Researcher: The target is the competence protein TfoX from Bacillota, possibly just one domain of it: MGTPKNVAEELIAGVADVRIRAMMGEWLVYFREKMVGTIEDGHLYVTIVPAAEELLPNAVRQSPHAGAKPRLRVENVSDKAFLYALFAAMWEELPANRRKTLR

The starting binder is a nanobody of 115 residues: EVQLVESGGGLVQAGESLRLSCAASGSISGFTLLGWYRQPPGKQREGVAAIALGDYTAYAESVKGRFAISKANAKNTVYLQMNSLRPEDTAVYYCKVLMRGQVYWGQGTQVTVSS

The two are predicted to dock like this:
């Protein structure tokens, strides 16, 4: 249960424009300020958007934990260039971040 | 503001081939994803084939080994080579381009495969 920090960091190591944030022993994954998924129990799960479905046509659809919305589990996390390509395409179809105070 | 126009659809017999083209009105070199979708009669639109950054390709299981996606950047064109066509491949085929924060869709081209 849970994902150690070093495991999460290694998973996204080498993928540009990615940050992670801790959440209850697991990790939120952001690409260019949009949440693209989570790392839970050592597995990367991405939000289901059309681009993700097209690039991961065989991915298992799975709720990462009880009560969570289904996501796509990414099996090949060693190919960092692919992860970047996946996140970049997903970014185009994810909703814009909530606006902060206007200047 | 890129317009996409598909062509190459038509009526063919099962086992024959078609090549679909998707011409963009402007450069597609900034793409993050180039793709083909299809909408069979009475069904939801489904993904068929895609090219992502780094030229990674992906295909729906139902078309693997029969369809091939490609691009010609100099012509701003995406292609779908469709071999060994089956009646279940009958659908309107749509081109999709993701780039610069926008999703672009073509108007579609009809492919009808008779037995």
């Amino acid at each position: 249960m849970g994902t150690p920090k070093n495991v999460a960091e290694e998973l996204i190591a080498g993928v540009a424009d990615v940050r992670i944030r801790a959440m209850m022993g697991e990790w939120l994954v952001y690409f260019r300020e949009k949440m693209v998924g989570t790392i839970e129990d050592g597995h990367l799960y991405v939000t289901i958007v059309p681009a993700a479905e097209e690039l991961l046509p065989n991915a298992v659809r799975q709720s990462p934990h009880a009560g969570a919305k289904p996501r796509l589990r990414v099996e090949n996390v060693s190919d960092k260039a692919f992860l970047y390509a996946l996140f970049a395409a997903m970014w185009e179809e994810l909703p814009a971040n909530r606006r902060k105070t206007l200047r | 503001e890129v317009q996409l126009v598909e062509s190459g659809g038509g009526l063919v017999q099962a086992g024959e081939s078609l090549r679909l083209s998707c011409a963009a009105s402007g450069s597609i070199s900034g793409f993050t994803l180039l793709g083909w979708y299809r909408q069979p009669p009475g069904k939801q639109r489904e993904g068929v084939a895609a090219i992502a950054l780094g030229d990674y390709t992906a295909y729906a299981e139902s078309v693997k080994g029969r369809f091939a996606i490609s691009k010609a950047n100099a012509k701003n064109t995406v292609y779908l080579q469709m071999n060994s066509l089956r009646p279940e491949d009958t659908a309107v085929y749509y081109c999709k381009v993701l780039m610069r924060g926008q999703v672009y869709w073509g108007q579609g081209t009809q492919v009808t495969v008779s037995s």

Numbering runs sequentially along each chain, with no antibody scheme. How does the nanobody sit?

Modeller: It lies against a largely helical patch. In CDR1, Thr32 and Leu33 cover the target's Ala51, Leu55, Ala88 and Ala89, and Thr32 hydrogen-bonds to the target's Glu92. CDR2 reaches from the target's Glu54 and Leu55 across to Asp79 and the helix spanning Ala81 to Ala85. In CDR3, Lys96 forms salt bridges with the target's Glu54 and Glu93, while Leu98 and Gly101 meet its Glu92. The framework's Tyr37 and Glu61 hydrogen-bond to the target's Glu54 and Asn58, respectively.

All structures and binding effects here are computed, and none has been tested by experiment. Each mutant is compared with the parent, meaning the best design so far.

Researcher: Say we engineer Ala52 to Val into the binder's CDR2. Gain, loss, or no real change in binding?

Modeller: A large predicted loss. Ala52 rests against the target's Leu55, and with valine the complex cannot be modelled reliably. A branched side chain probably needs more room than this spot offers.

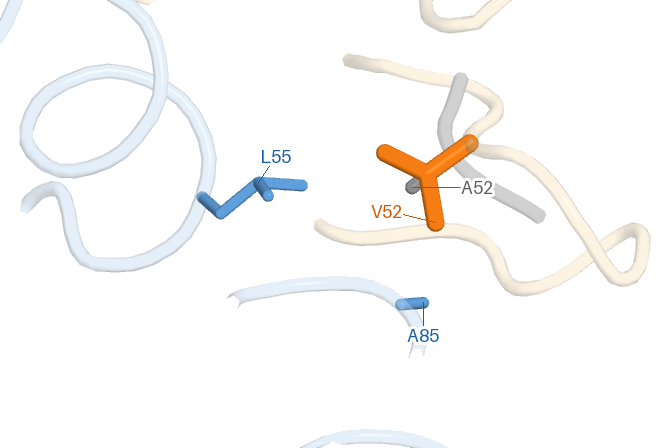
Ala52 to Val near the target's Leu55 and Ala85, with the old side chain gray, the new one orange and target residues blue. The close-ups each come from a single predicted structure, whose polar contacts are dashed; the discussion ignores those that don't recur across predictions.

Researcher: Would Leu33 to Ile, in CDR1, tighten or loosen the grip on the target?

Modeller: Loosen it sharply, by prediction. Leu33 nestles among the target's Ala51, Leu55 and Ala89, whereas the mutant has no dependable placement. Isoleucine is just as hydrophobic but branches closer to the backbone, so shape seems to matter.

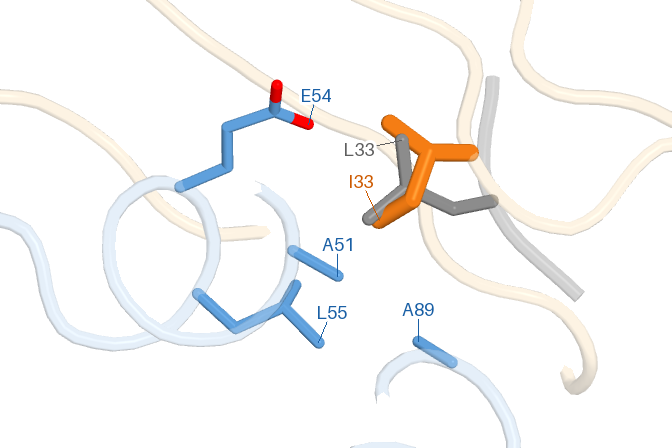
Leu33 to Ile, with the target's Ala51, Glu54, Leu55 and Ala89.

Researcher: Does binding rise after Thr32 to Ser, next door?

Modeller: Yes, it is predicted to rise. Serine keeps the hydrogen bond and contact with the target's Glu92, while giving up threonine's contacts with Ala88 and Ala89. The contacts alone don't explain the gain, though the hydroxyl may settle more easily without a methyl beside it. This mutant becomes the parent.

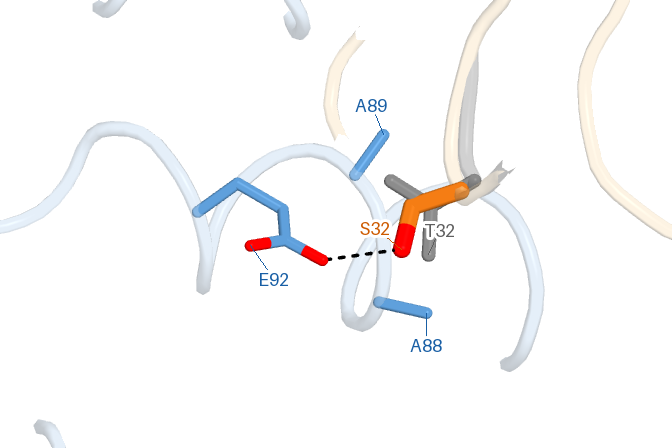
Thr32 to Ser, with the target's Ala88, Ala89 and Glu92.

Researcher: Up, down, or flat: binding after Gly101 to Lys in CDR3?

Modeller: Far down in the prediction. Gly101 hydrogen-bonds through its backbone to the target's Glu92, and with lysine the binding arrangement becomes uncertain. A positive charge near a glutamate sounds attractive, but the target's own Lys34 is also nearby, and a long cationic side chain may fit poorly.

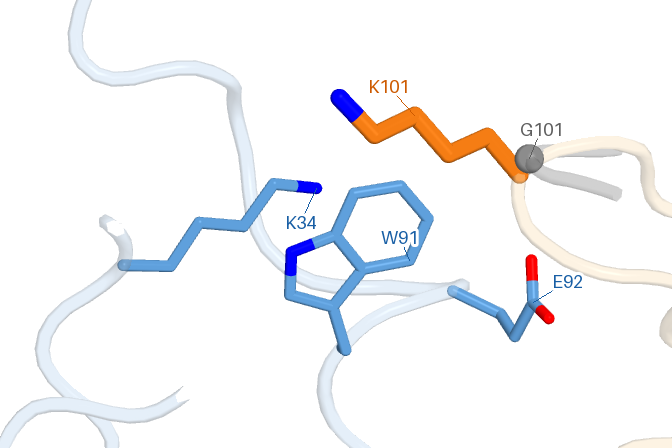
Gly101 to Lys, laid onto the parent's pose, with the target's Lys34, Trp91 and Glu92.

Researcher: Would Ala52 to Met help or hurt the interaction?

Modeller: Hurt it badly, the model suggests. No trustworthy complex emerges to replace alanine's fit against the target's Leu55. Flexible methionine fares like branched valine, which points to size as the problem.

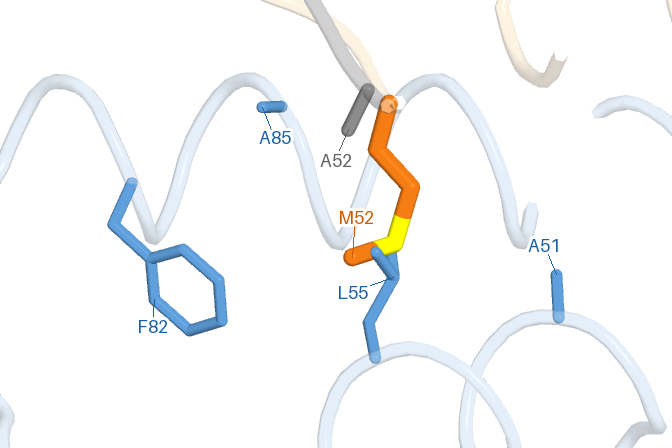
Ala52 to Met, laid onto the parent's pose, with the target's Ala51, Leu55, Phe82 and Ala85.

Researcher: Categorise Leu33 to Pro: affinity-enhancing, affinity-reducing, or affinity-neutral.

Modeller: Strongly affinity-reducing, as computed. Again the nanobody cannot be placed with confidence. Proline lacks leucine's reach toward the target's Ala51, Leu55 and Ala89, and it constrains the backbone. Like isoleucine, it probably cannot fill the space as leucine does.

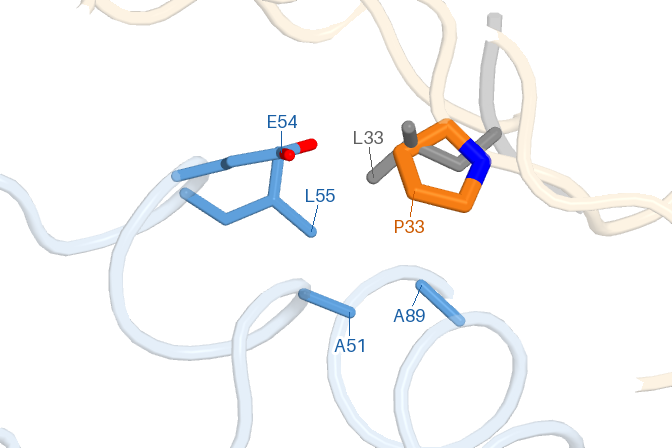
Leu33 to Pro, with the target's Ala51, Glu54, Leu55 and Ala89.

Researcher: Say we put Leu98 to Val into CDR3. Gain, loss, or no real change?

Modeller: A large modelled loss. In the parent, Leu98 lies against the target's Glu92 and Glu93, but valine reaches only Glu92. The binder's Ser32 also loses its hydrogen bond and contact with Glu92, so the shorter side chain appears to unsettle its surroundings too.

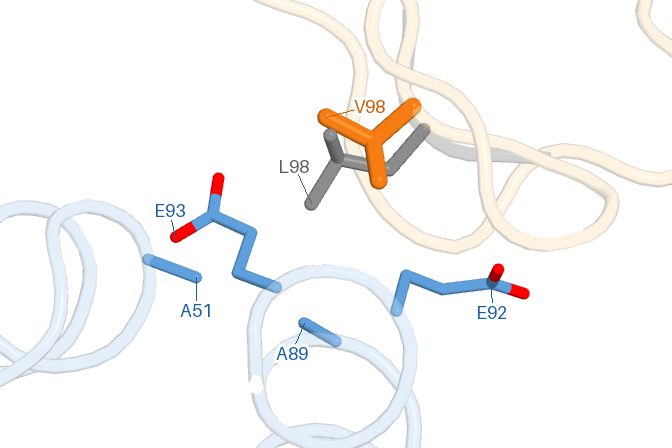
Leu98 to Val, with the target's Ala51, Ala89, Glu92 and Glu93.

Researcher: Would Leu98 to Asn tighten or loosen the grip?

Modeller: It is expected to tighten it. Asparagine stays against the target's Glu92 and adds hydrogen bonds to Glu93 and the backbone of Ala89. The binder's Glu61 also settles against the target's Asn58. An amide with roughly leucine's reach likely suits this acidic patch better than either hydrocarbon. The new parent carries Ser32 and Asn98.

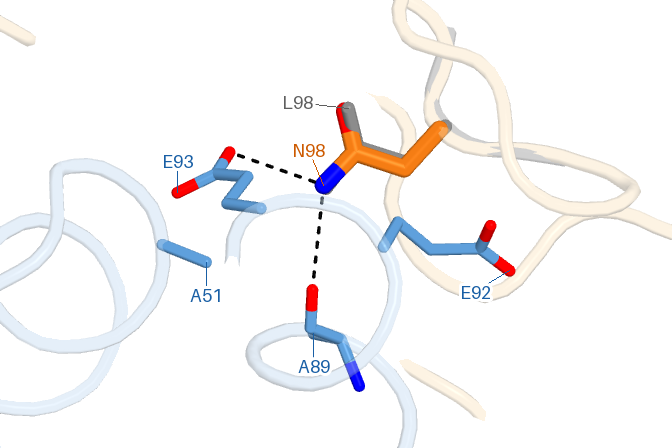
Leu98 to Asn, with the target's Ala51, Ala89, Glu92 and Glu93.

Researcher: Does binding rise after Arg100 to Gly, also in CDR3?

Modeller: No, predicted binding stays about flat. Arginine only grazes the target's Glu92, and so does glycine. Despite their opposite charges, arginine and that glutamate form no salt bridge, so there is apparently little to lose. The parent keeps Arg100.

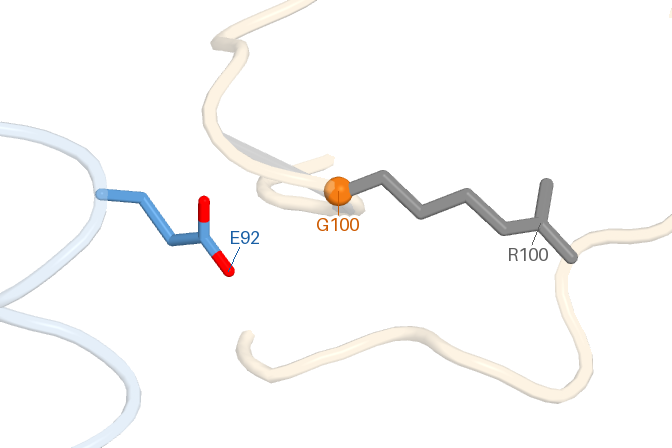
Arg100 to Gly, with the target's Glu92.

Researcher: Up, down, or flat after Val103 to Asn, further along that loop?

Modeller: Steeply down, as modelled. Val103 leans on the target's Glu92 in the parent, and the mutant yields no reliable complex. Valine favors extended backbone and may help hold CDR3 in shape, something asparagine could do less well.

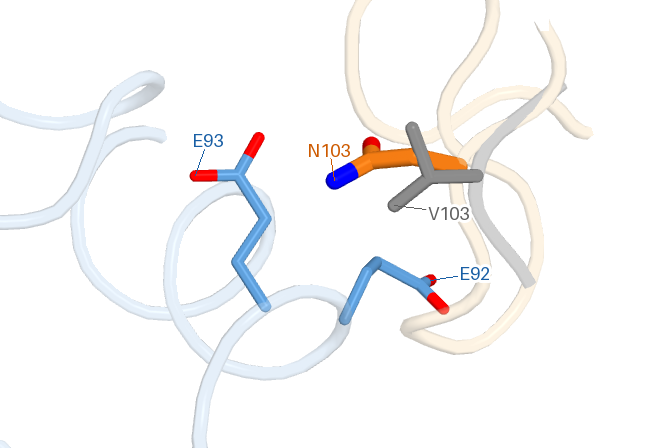
Val103 to Asn, laid onto the parent's pose, with the target's Glu92 and Glu93.

Researcher: Would Met99 to Phe, in the same loop, help or hurt?

Modeller: Hurt, according to the prediction. Either side chain merely brushes the target's Glu92. The binder's Asn98 draws against the target's Glu93, while Glu61 loses its close fit with the target's Asn58. These small shifts don't clearly explain the decline.

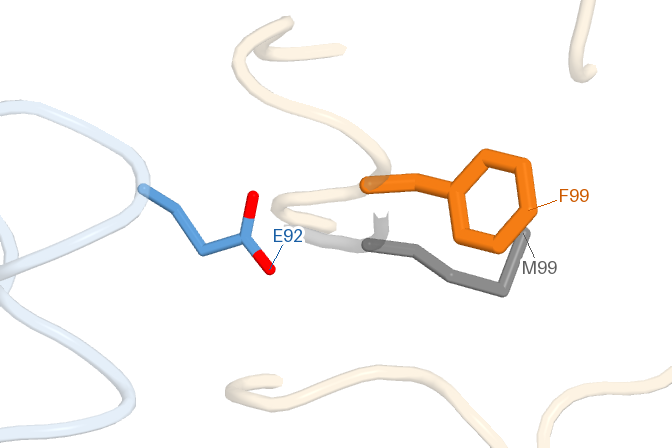
Met99 to Phe, with the target's Glu92.

Researcher: How would you categorise Ala50 to Leu, in CDR2?

Modeller: As heavily affinity-reducing in the model, with no convincing docked arrangement. Ala50 sits against the target's Glu54, which also engages the binder's Tyr37 and Lys96. Leucine may crowd that polar network.

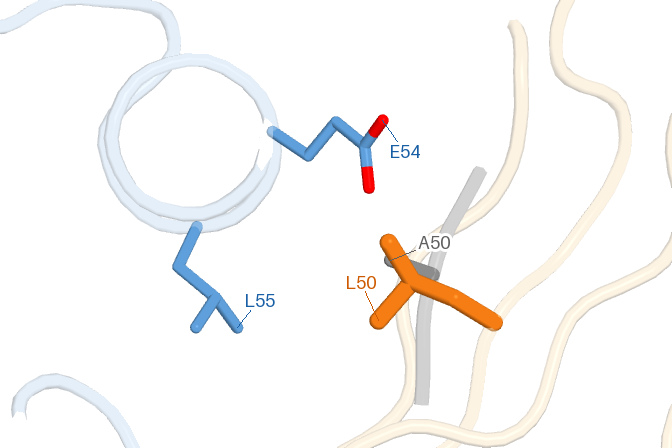
Ala50 to Leu, with the target's Glu54 and Leu55.

Researcher: Say we make Gly101 to Asn. Gain, loss, or no real change?

Modeller: No real predicted change. Asparagine preserves the backbone hydrogen bond to the target's Glu92 and adds contact with Trp91, but the binder's Ser32 loses its hydrogen bond to Glu92, so the effects may cancel. Asparagine is shorter than lysine, uncharged, and comfortable in many glycine-like turns, which could explain why it is tolerated. Gly101 stays.

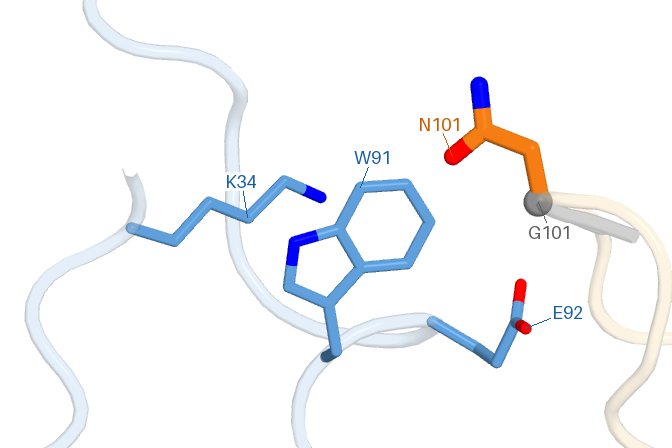
Gly101 to Asn, with the target's Lys34, Trp91 and Glu92.

Researcher: Would Tyr59 to Pro, at the end of CDR2, tighten or loosen the grip?

Modeller: Loosen it, by prediction. Both residues have only marginal contact with the target's Pro57, so the interface offers no clear reason. Proline may disturb the nanobody's own strand.

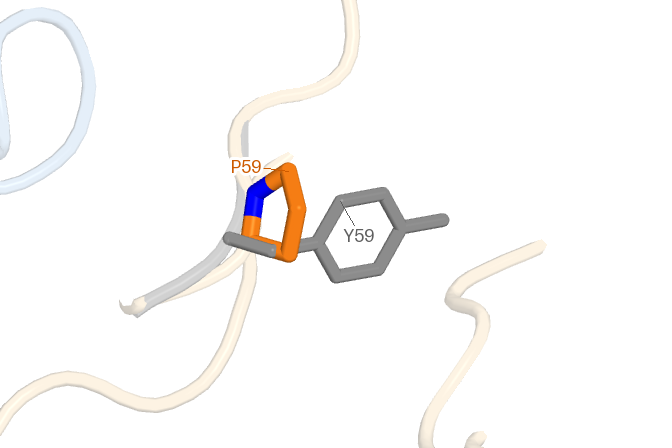
Tyr59 to Pro, with no target residue close enough to be drawn.

Researcher: And does binding rise after Tyr59 to Phe?

Modeller: No, computed binding is essentially level. Phenylalanine skims the target's Pro57 just as tyrosine does. The hydroxyl seems dispensable, and proline's cost more likely comes from losing the ring or restricting the backbone. The parent is unchanged.

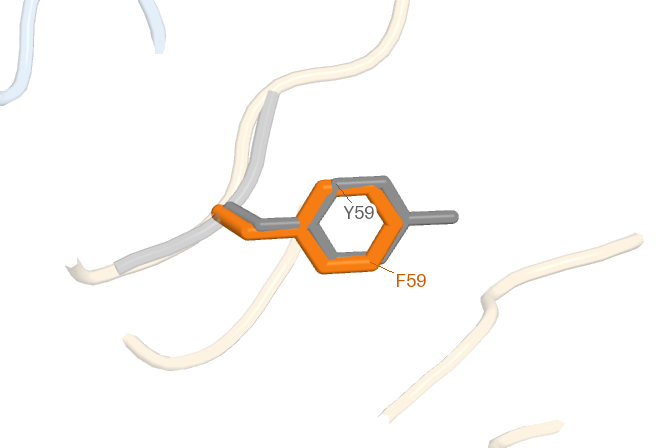
Tyr59 to Phe, with no target residue near enough to appear.

Researcher: Up, down, or flat after Tyr56 to Val, in CDR2?

Modeller: Down a long way in the prediction. Tyr56 lies against the target's Asp79, Ala81 and Phe82, and hydrogen-bonds to Asp79 and the backbone of Phe82. Valine touches Phe82 and Ala85 but makes neither bond, and the binder's Glu61 eases away from the target's Asn58. A short hydrophobe apparently cannot replace a long ring with a polar tip.

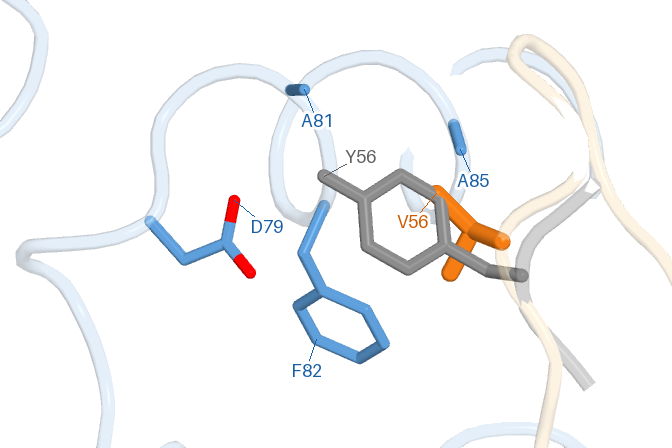
Tyr56 to Val, with the target's Asp79, Ala81, Phe82 and Ala85.

Researcher: Would Gly54 to Phe, in that same loop, help or hurt?

Modeller: It is predicted to help. Glycine makes no lasting contact, whereas phenylalanine lies on the target's Ala81 and Tyr84, plausibly covering nonpolar surface that had gone unused. Elsewhere, the binder's Arg100 gains a backbone hydrogen bond to the target's Glu92, and Glu61 loses its snug contact with the target's Asn58. Phe54 joins Ser32 and Asn98 in the parent.

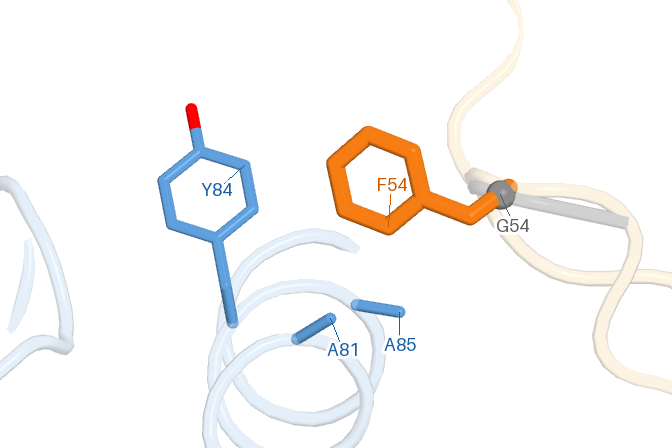
Gly54 to Phe, with the target's Ala81, Tyr84 and Ala85.

Researcher: Categorise the neighboring mutation, Leu53 to Asp.

Modeller: Severely affinity-reducing, as predicted. Leu53 covers the target's Tyr84 and Ala85, and with aspartate the model finds no secure way to dock. Burying a carboxylate against nonpolar surface probably costs water contacts that nothing there repays.

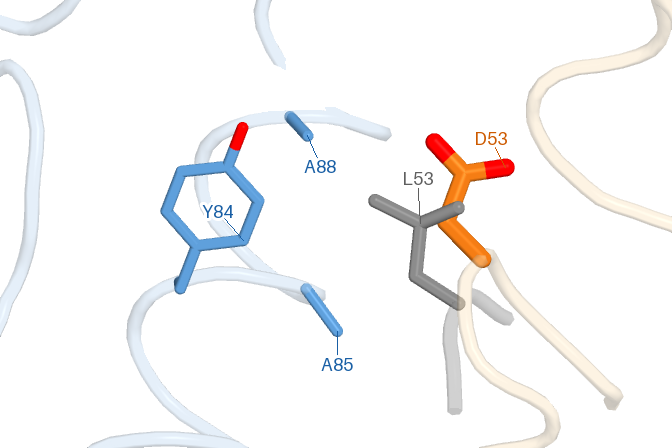
Leu53 to Asp, with the target's Tyr84, Ala85 and Ala88.

Researcher: Say we introduce Tyr56 to Ser. Gain, loss, or no real change?

Modeller: A large computed loss, and the nanobody shifts. Serine loses tyrosine's hydrogen bonds to the target's Asp79 and Phe82, and sits by Tyr84 and Ala85 instead. The binder's Ala52 moves onto the target's Ala85, Ala88 and Ala89. Meanwhile Ser32 loses its contact with the target's Ala88 and its bond to Glu92, and Leu33 leaves the target's Ala51. Taken with valine, this suggests that neither a small hydrophobe nor a hydroxyl is enough without tyrosine's reach.

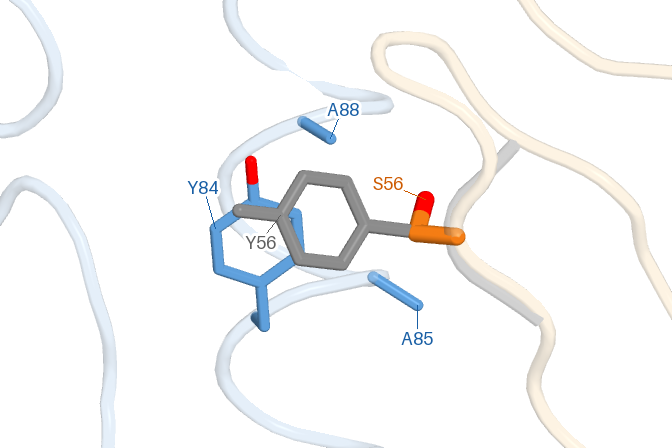
Tyr56 to Ser, with the old binder laid onto the new pose and the target's Tyr84, Ala85 and Ala88 drawn.

Researcher: Which design comes out best overall?

Modeller: The one combining Thr32 to Ser, Leu98 to Asn and Gly54 to Phe. It is predicted to bind far better than the start, and its interface is modelled with confidence.

Its sequence is: EVQLVESGGGLVQAGESLRLSCAASGSISGFSLLGWYRQPPGKQREGVAAIALFDYTAYAESVKGRFAISKANAKNTVYLQMNSLRPEDTAVYYCKVNMRGQVYWGQGTQVTVSS

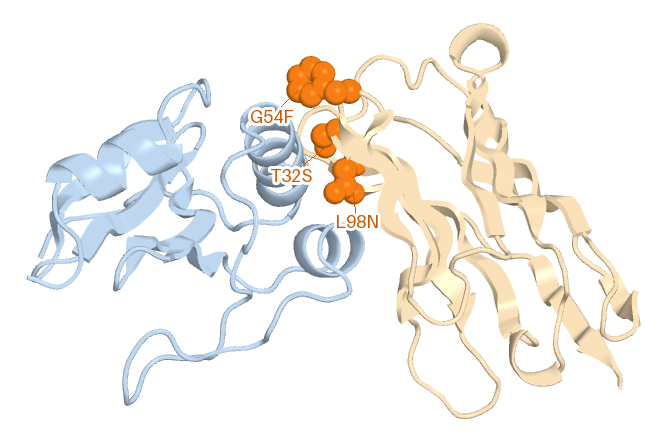
The whole final complex, with the target pale blue, the binder pale orange and the side chains that differ from the start shown as orange spheres.

Researcher: So what does this target want from a binder?

Modeller: The predictions favor closely fitted hydrophobic side chains on its nonpolar surface. That means leucine at binder position 33 among the target's Ala51, Leu55 and Ala89, and Leu53 and Phe54 over the stretch from Ala81 to Ala85. The binder's Tyr56 appears to anchor that end, combining ring contact with hydrogen bonds to the target's Asp79 and Phe82. Alanine is favored at binder positions 50 and 52, where room seems scarce.

At the acidic residues, the predictions favor well-placed polar groups. The binder's Ser32 and the backbone of residues 100 to 102 bond to the target's Glu92, and Asn98 bonds to its Glu93 and Ala89 backbone. Tyr37 and Lys96, never mutated here, hold the target's Glu54, with Lys96 also pairing with Glu93.

On the binder, they argue against bulk at 50 or 52, isoleucine or proline at 33, aspartate at 53, and small residues at 56. They also disfavor proline at 59, valine at 98, phenylalanine at 99, lysine at 101 and asparagine at 103. Phenylalanine at 59, glycine at 100 and asparagine at 101 look tolerable, but bring no predicted gain.